Streptothricin hydrolase and a helical minibinder: which substitutions help?

Target, streptothricin hydrolase from Pseudomonadota (possibly one domain of it): MSRTALLVIDPQYDYFDNGKFPLWNADNTLNEIVSAIHAAKEQDAAVVLVQHVSDEESPFFVADTQGVKLHQAILDAAPDAPIVTKEHADAFQDTNLTELLNDLEVDRLVVCGMMTQNCVTHTAISDDADPYQVSILSDACTTREELLHLIALDAIKTKVKFTDLKYAFERPN
Binder, the 81-residue starting design: DEEEEEFYEILMEVLEELKEKKGDELFDRFTDEMYDIMYEANYIRYKANGGEILDFDELYEMLEDVFEELLEFYPELYKKQ

Modelled complex:
Amino acid sequence: MSRTALLVIDPQYDYFDNGKFPLWNADNTLNEIVSAIHAAKEQDAAVVLVQHVSDEESPFFVADTQGVKLHQAILDAAPDAPIVTKEHADAFQDTNLTELLNDLEVDRLVVCGMMTQNCVTHTAISDDADPYQVSILSDACTTREELLHLIALDAIKTKVKFTDLKYAFERPN
Amino acid sequence: DEEEEEFYEILMEVLEELKEKKGDELFDRFTDEMYDIMYEANYIRYKANGGEILDFDELYEMLEDVFEELLEFYPELYKKQ
Repeated sequence: MSRTALLVIDPQYDYFDNGKFPLWNADNTLNEIVSAIHAAKEQDAAVVLVQHVSDEESPFFVADTQGVKLHQAILDAAPDAPIVTKEHADAFQDTNLTELLNDLEVDRLVVCGMMTQNCVTHTAISDDADPYQVSILSDACTTREELLHLIALDAIKTKVKFTDLKYAFERPN
Repeated sequence: DEEEEEFYEILMEVLEELKEKKGDELFDRFTDEMYDIMYEANYIRYKANGGEILDFDELYEMLEDVFEELLEFYPELYKKQ
């Protein structure tokens, strides 16, 4: 039997109103991510939170700032979820994500979060993601603007699958 | 990173060829965001295809595909003034 992990990529305050890099549709996407967390928990899928931390010269997500913190709604929805800290777009790169997923006995990934064309994409298409069946929960992703979001999904459709909340965590039997 | 920077340098050369064929006037109306979309979308498509350097004609075709998709959202760029 396979086990699924929901990867929640970078839902951090700099991407929201009053942050340093607010995104298109961020509040609606946050609600979709919270719904995905609840759906994952109902189906006994793992939830893994990913937090990007940048050095002090970066324009956002700088360590020890309000902007780098995971949104409280995410923490409230997934209070026991492990948090993977990363410095690169690819959440596997130089992190403990592979080891964590092995400990959780995961072979399927559902990826959501921010930004669609950046951390979400680079994680989903990573060579380190090759051992998993990878799906992107596209309704729970966003970026700077709608066009970039749509073009990014189209660009990678030959490598990854897209899913929605109805099917993302279902067991096929 | 270094791979992304190298890709953008190559793509800029291909973009100059696209501009020449499509006409400079159209590109004079492009915003910085429209250029960012072209670069970012082409980079992730390149990475999804294995990250191998394509020849000039293949990169031109890829760039043209994203360009045409972008124009579907901004049809006013073709309108006469």

Where does the binder sit? In the model, two of its helices lie against a patch of the target made of Gln117, Thr121 and His122, the loop residues Arg144 and Glu145, and the helix from Glu146 to Lys159. The patch mixes greasy side chains (Leu147, Leu148, Leu150, Ile151, Ile156) with charged ones (Arg144, Glu145, Asp154).

What does the starting binder bring to it? From its third helix, Glu33 and Glu40 form salt bridges with the target's Arg144, and Glu40 also hydrogen-bonds to Gln117. Ile37, Ala41, Ile44 and Ala48 cover nonpolar surface, Tyr43 lies on His122, and Arg45 pairs with Asp154. From the fourth helix, Glu69 rests on Ile151 with its charge near Asp154, and Phe73 covers Leu147 and Leu150.

How firm is all this? Structures and binding effects alike are computed, and no experiment has yet tested them.

1. Which word suits the predicted binding of the design with Arg45Phe and Leu77Gln, stronger or weaker? Weaker, and by a large margin, so the starting design remains the incumbent. The binder's Arg45 forms a salt bridge with the target's Asp154 and lies against Ala155, while Leu77, in a loop near the end of the chain, has no steady contact with the target. With both changed, the model finds no dependable placement. Phenylalanine cannot replace the lost charge, but this pair alone cannot say which substitution does the harm.

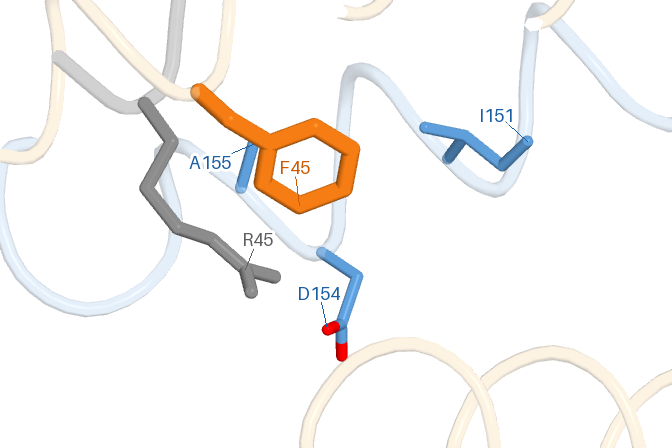
Close-up of Arg45Phe with the target's Ile151, Asp154 and Ala155; the old side chain is gray, the new one orange and the target's residues blue. These views use one predicted model apiece and draw its polar contacts as dashes; some don't hold up in repeat predictions, and the text doesn't count them.

2. Would Leu77Gln, on its own, be expected to bind less well than the incumbent? Yes, far less well. This single substitution is enough to cost the model its reliable complex, although Leu77 makes no steady contact with the target. The contacts therefore don't explain the loss. One possibility is that a nonpolar side chain here supports the binder's own fold, and that polar glutamine does this poorly.

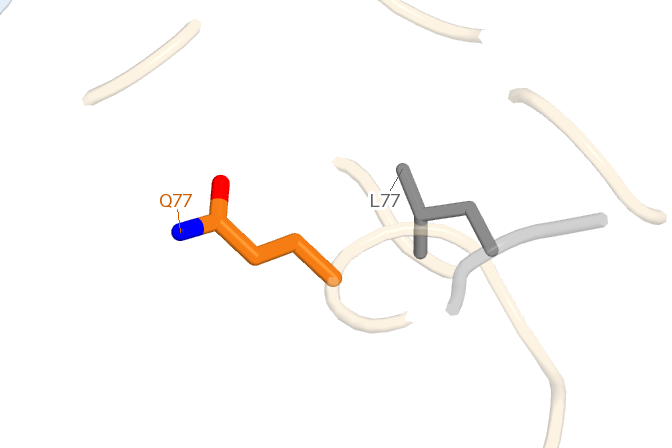
Close-up of Leu77Gln, with the variant laid onto the earlier design's pose and no target residue close enough to be drawn.

3. Can a design with Thr31Asp, Ala41Gly, Glu69Met and Phe73Tyr out-bind the incumbent? Yes, it is predicted to bind better, and it becomes the new incumbent. Glu69 had held a negative charge near the target's Asp154; Met69 covers both Ile151 and Asp154 without that charge. Tyr73 still lies on Leu147 and adds a hydrogen bond to Glu146, though Leu150 is no longer among its contacts. Gly41 keeps only a faint touch on Ile151, Tyr43 loses its hold on His122, and residue 31 has no steady contact before or after. Relief of like charge at 69 is a plausible reason, but the four substitutions arrive together and share the credit.

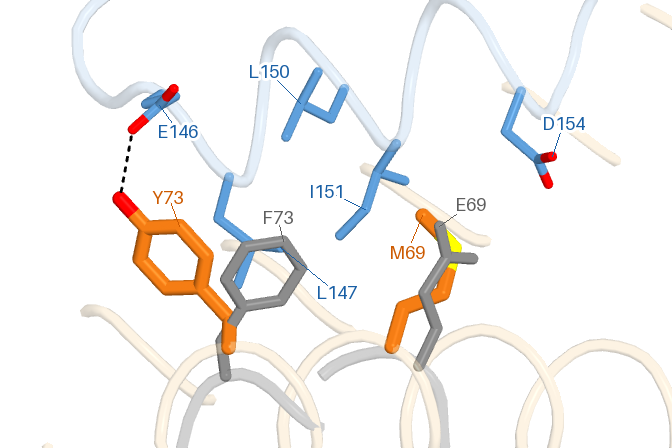
Close-up of Glu69Met and Phe73Tyr with the target's Glu146, Leu147, Leu150, Ile151 and Asp154.

4. Compare the Met69Glu design with the incumbent: which is predicted to bind the target more tightly? The incumbent, by a wide margin. This substitution puts back the original glutamate alone, and the dependable pose disappears. Met69 sits on the target's Ile151 and Asp154, so the likely trouble is a negative charge returning beside an aspartate. In this background, then, methionine at 69 matters in its own right.

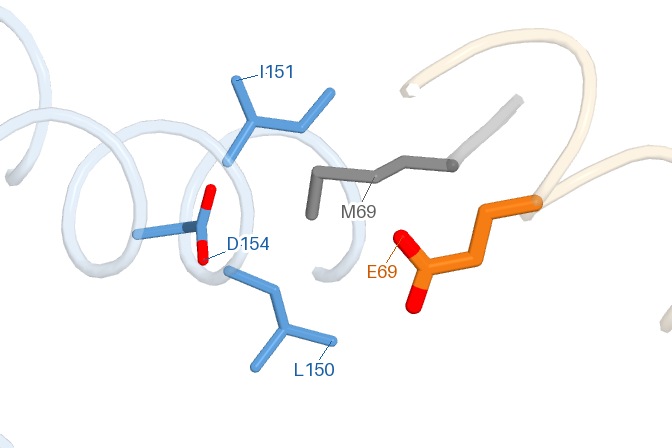
Close-up of Met69Glu, with the variant laid onto the earlier design's pose, and the target's Leu150, Ile151 and Asp154.

5. Can Arg45Phe, now tried alone, be regarded as beneficial for predicted engagement of the target? No, it is inconsequential: the two designs come out about equal, and Arg45 stays in the incumbent. Phe45 gives up the salt bridge with the target's Asp154 but still lies against Ala155. Elsewhere the binder's Ala48 reaches Ile125, Asn49 hydrogen-bonds to Lys159, and Met62 meets Ala155. These gains may offset the lost ion pair.

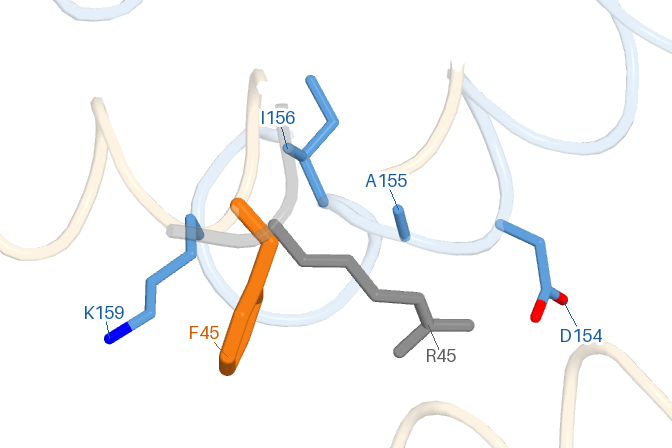
Close-up of Arg45Phe with the target's Asp154, Ala155, Ile156 and Lys159.

6. Is the design with Glu40His and Tyr74Arg predicted to be a stronger binder or a weaker one? Weaker, and greatly so; the incumbent stands. Glu40 hydrogen-bonds to the target's Gln117, pairs with Arg144 and rests on Leu148, whereas Tyr74 only grazes Glu145 and Leu147. No trustworthy complex emerges once both change. Histidine lacks glutamate's negative charge, a likely handicap opposite an arginine, though the share owed to Tyr74Arg is unknown.

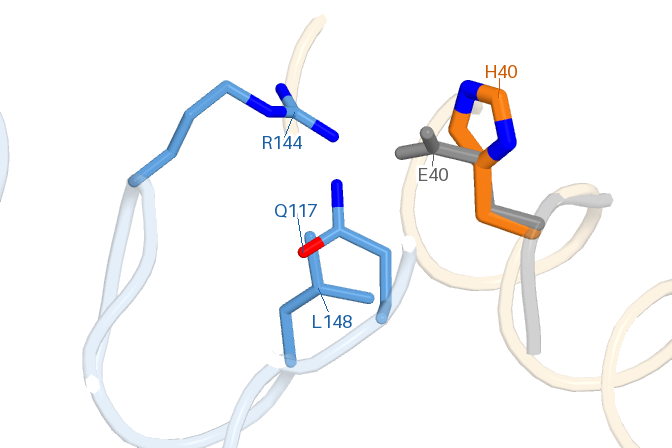
Close-up of Glu40His with the target's Gln117, Arg144 and Leu148.

7. Would Arg45His together with Ala48Trp be expected to bind less well than the incumbent? Yes, much less well. Arg45 has its salt bridge with the target's Asp154, and small Ala48 fits against Ile156. With the pair in place, the binder has no settled position in the model. Tryptophan is far bulkier than alanine and may crowd this close contact, but the two substitutions are not separated.

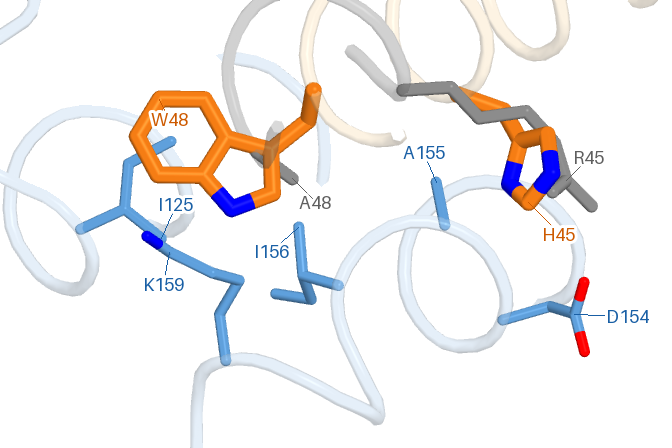
Close-up of Ala48Trp and Arg45His with the target's Ile125, Asp154, Ala155, Ile156 and Lys159.

8. Can the design with Ile37Leu and Tyr43Gly out-bind the incumbent? No, it is predicted to fall far short. Ile37 lies on the target's Leu147, and Tyr43 makes only slight contact with His122. Leucine is as greasy as isoleucine, while glycine removes a whole aromatic side chain, so the change at 43 is the more drastic one. Even so, the modest contacts lost don't account for so large a drop, and neither substitution can be blamed alone.

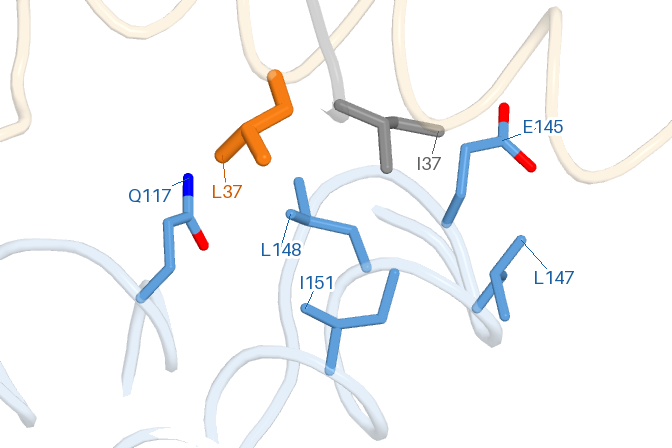
Close-up of Ile37Leu with the target's Gln117, Glu145, Leu147, Leu148 and Ile151.

9. Compare the design with Asp36Val and Glu40Ile to the incumbent: which is predicted to hold the target more tightly? The incumbent, by far. Asp36 lies at the edge of contact with the target's Arg144, and Glu40 pairs with that same arginine while hydrogen-bonding to Gln117. Both replacements are nonpolar, so two negative charges near Arg144 vanish at once. That probably explains much of the failure, without dividing it between the two.

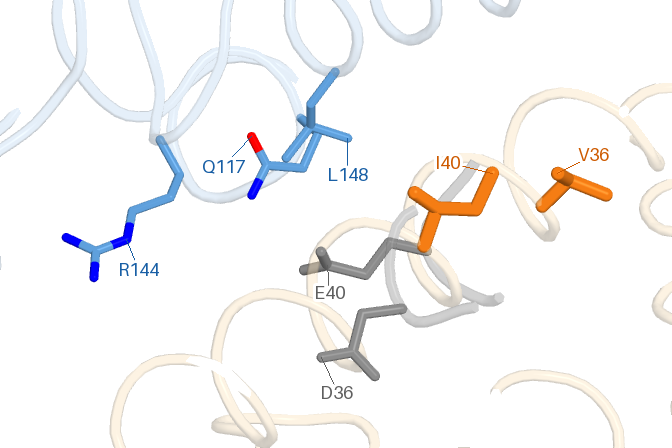
Close-up of Glu40Ile and Asp36Val with the target's Gln117, Arg144 and Leu148.

10. Can the set Glu40Trp, Ile44His, Met69Leu and Tyr73Phe be regarded as beneficial for engagement? No, the prediction is strongly detrimental. Four contact positions change together: Glu40 with its polar links to Gln117 and Arg144, Ile44 against Gln117, Ala152 and Ala155, Met69 on Ile151 and Asp154, and Tyr73 with its hydrogen bond to Glu146. The modelled complex loses its definition. Losing so many polar partners is a reasonable suspect, but no single substitution is singled out.

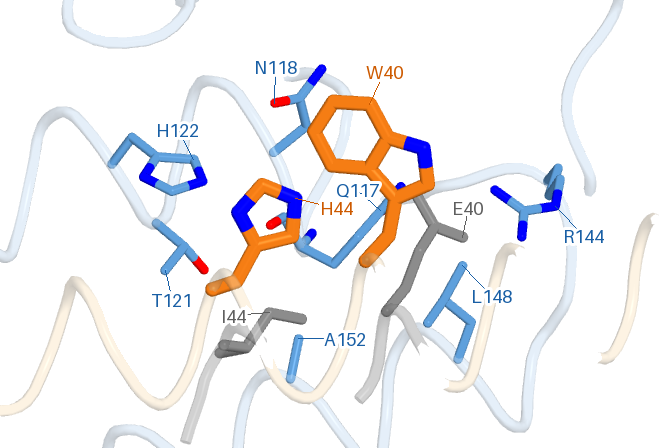
Close-up of Ile44His and Glu40Trp, with the variant laid onto the earlier design's pose, and the target's Gln117, Asn118, Thr121, His122, Arg144, Leu148 and Ala152.

11. Stronger or weaker: which describes the predicted binding of the design with Glu33Lys and Gly41Phe? Weaker, by a large margin. Glu33 lies against the target's Glu145, like charge beside like, so a lysine might look attractive on charge alone. Gly41, however, sits close to Ile151 with almost no side chain, and phenylalanine adds considerable bulk there. Crowding at 41 may be why no dependable pose survives, though Glu33Lys is not cleared.

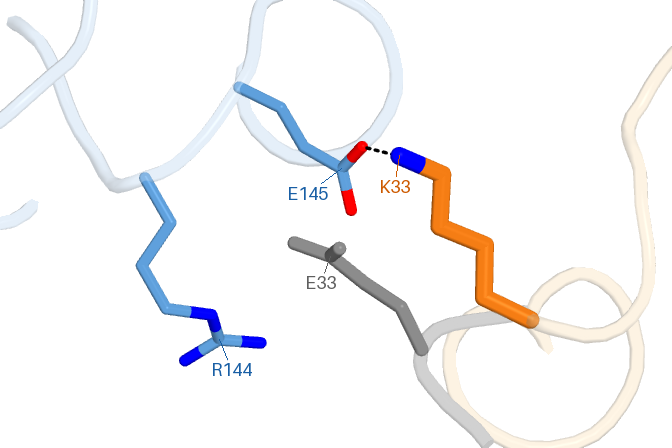
Close-up of Glu33Lys with the target's Arg144 and Glu145.

12. Would a design with Glu33Lys, Glu40Gln, Ala48Ser and Tyr74His be expected to bind less well than the incumbent? Yes, far less well, even though the complex can still be modelled. Lys33 does form a salt bridge with the target's Glu145, Ser48 hydrogen-bonds to the backbone of Ala155, and Asp36 pairs with Arg144. Against that, Gln40 keeps only Leu148, losing both its hydrogen bond to Gln117 and its salt bridge with Arg144, and His74 drops its slight contacts. The loss at 40 may outweigh the gains, but the four substitutions come as a group.

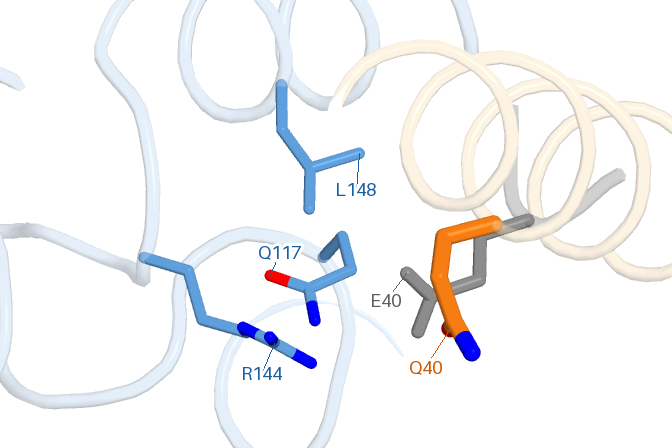
Close-up of Glu40Gln with the target's Gln117, Arg144 and Leu148.

13. Can the design with Glu33Thr and Leu70Tyr out-bind the incumbent? No, it is predicted to fall well behind. Glu33 rests on the target's Glu145, and Leu70 covers Leu147. Neither new side chain is given a reliable place. Tyrosine is larger and more polar than leucine, which may suit the greasy spot at Leu147 poorly, but the effect of Glu33Thr remains mixed in.

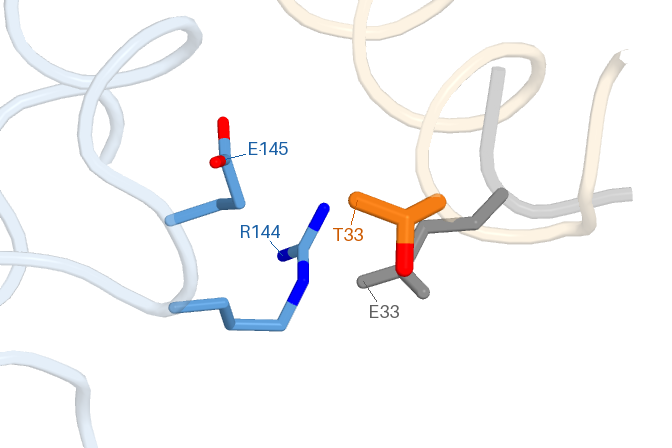
Close-up of Glu33Thr with the target's Arg144 and Glu145.

14. Compare the Lys47His design with the incumbent: which is predicted to bind more tightly? The incumbent, decidedly. Lys47 lies along the target's His122, and this one substitution is enough to undo the modelled complex. Histidine is shorter than lysine and usually carries less positive charge, so it may not cover the same surface. A single contact hardly explains a fall of this size.

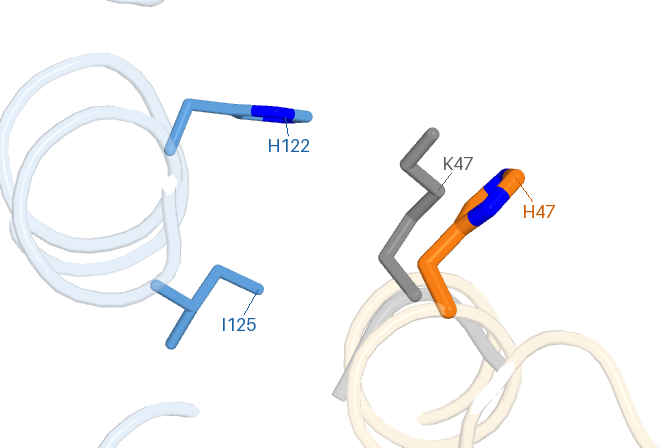
Close-up of Lys47His with the target's His122 and Ile125.

15. Can Tyr46Phe with Asp65Arg be regarded as beneficial for engagement? Yes, the pair is predicted to improve binding, and this design becomes the incumbent. Residue 46 has no steady contact with the target as tyrosine or as phenylalanine. Asp65 has none either, but Arg65 forms a salt bridge with the target's Asp154, despite lying near the like charge of Lys157. The new ion pair is the likeliest reason, although the two substitutions are never tested apart.

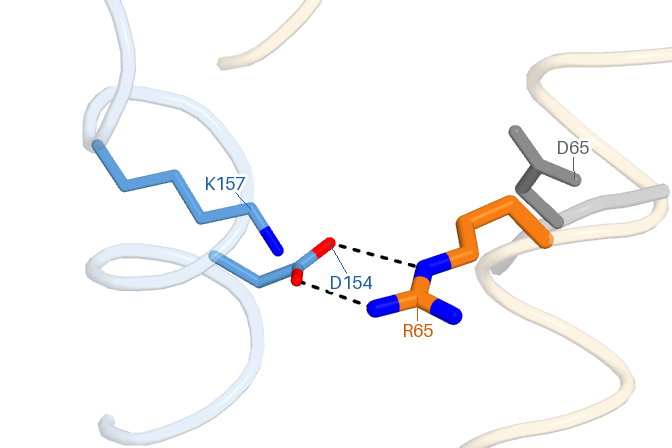
Close-up of Asp65Arg with the target's Asp154 and Lys157.

16. Is the design with Glu40Trp and Met69Ile predicted to bind more strongly or more weakly? More weakly, by a wide margin. Glu40 still serves Gln117 and Arg144 on the target, while Met69 covers Leu150, Ile151 and Asp154. Replacing both leaves the model without a convincing complex. Tryptophan cannot supply the negative charge that Arg144 meets at 40, which is a probable cause, but Met69Ile may contribute.

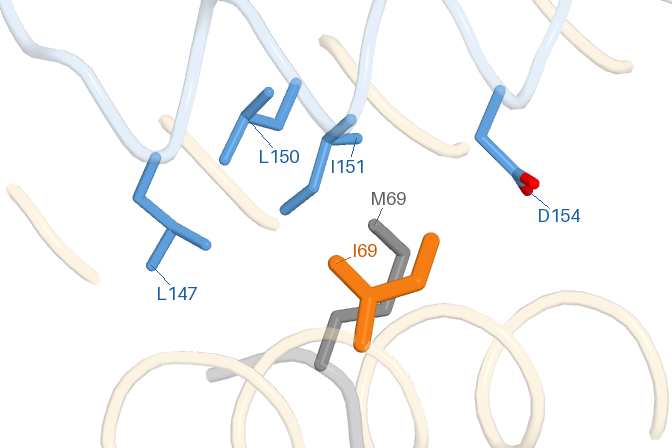
Close-up of Met69Ile with the target's Leu147, Leu150, Ile151 and Asp154.

17. Would Ile44Val be expected to bind less well than the incumbent? No, it is predicted to bind better, and it takes over as the incumbent. Both side chains lie against the target's Gln117 and Ala152, so the listed contacts don't explain the gain. Valine is slightly smaller and equally nonpolar, and may simply fit a little more easily.

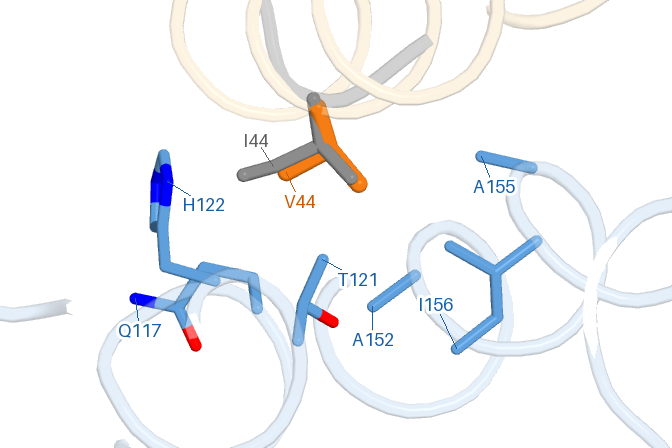
Close-up of Ile44Val with the target's Gln117, Thr121, His122, Ala152, Ala155 and Ile156.

Which design is best overall? The last one, carrying Thr31Asp, Ala41Gly, Ile44Val, Tyr46Phe, Asp65Arg, Glu69Met and Phe73Tyr. It is predicted to bind far better than the starting design.

Best design: DEEEEEFYEILMEVLEELKEKKGDELFDRFDDEMYDIMYEGNYVRFKANGGEILDFDELYEMLERVFEMLLEYYPELYKKQ

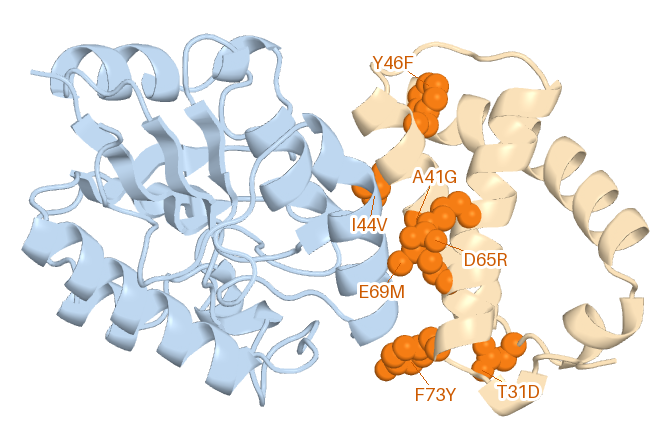
The whole final complex, with the target pale blue, the binder pale orange, and the side chains that differ from the start shown as orange spheres.

What does this target want from a binder? The predictions favor negative charge opposite the target's Arg144: Glu40 also reaches Gln117, and every design that replaces it, with His, Ile, Trp or Gln, falls far behind, though always with other substitutions aboard. Near Asp154 they favor positive or uncharged side chains. Arg65 arrives with a gain it shares with Tyr46Phe, and Arg45 pairs there too, yet Phe45 alone does about as well.

Which positions should stay greasy? Met69 suits Ile151 and its neighbors, and glutamate there is clearly disfavored; Leu and Ile appear only in failing combinations. Ile37 and Leu70 cover Leu147, and Val44 is preferred to Ile44. Tyr73 adds a hydrogen bond to Glu146, though its own share of the benefit is unproven.

What is best avoided? Bulk at 41 and 48 is a suspect, not a proven fault. Glu33 is best left alone for now, since the Lys and Thr designs all fail in company. Lys47 and Leu77 deserve the most caution: Lys47His and Leu77Gln each bring a large predicted loss alone, and Leu77 does so without steadily touching the target.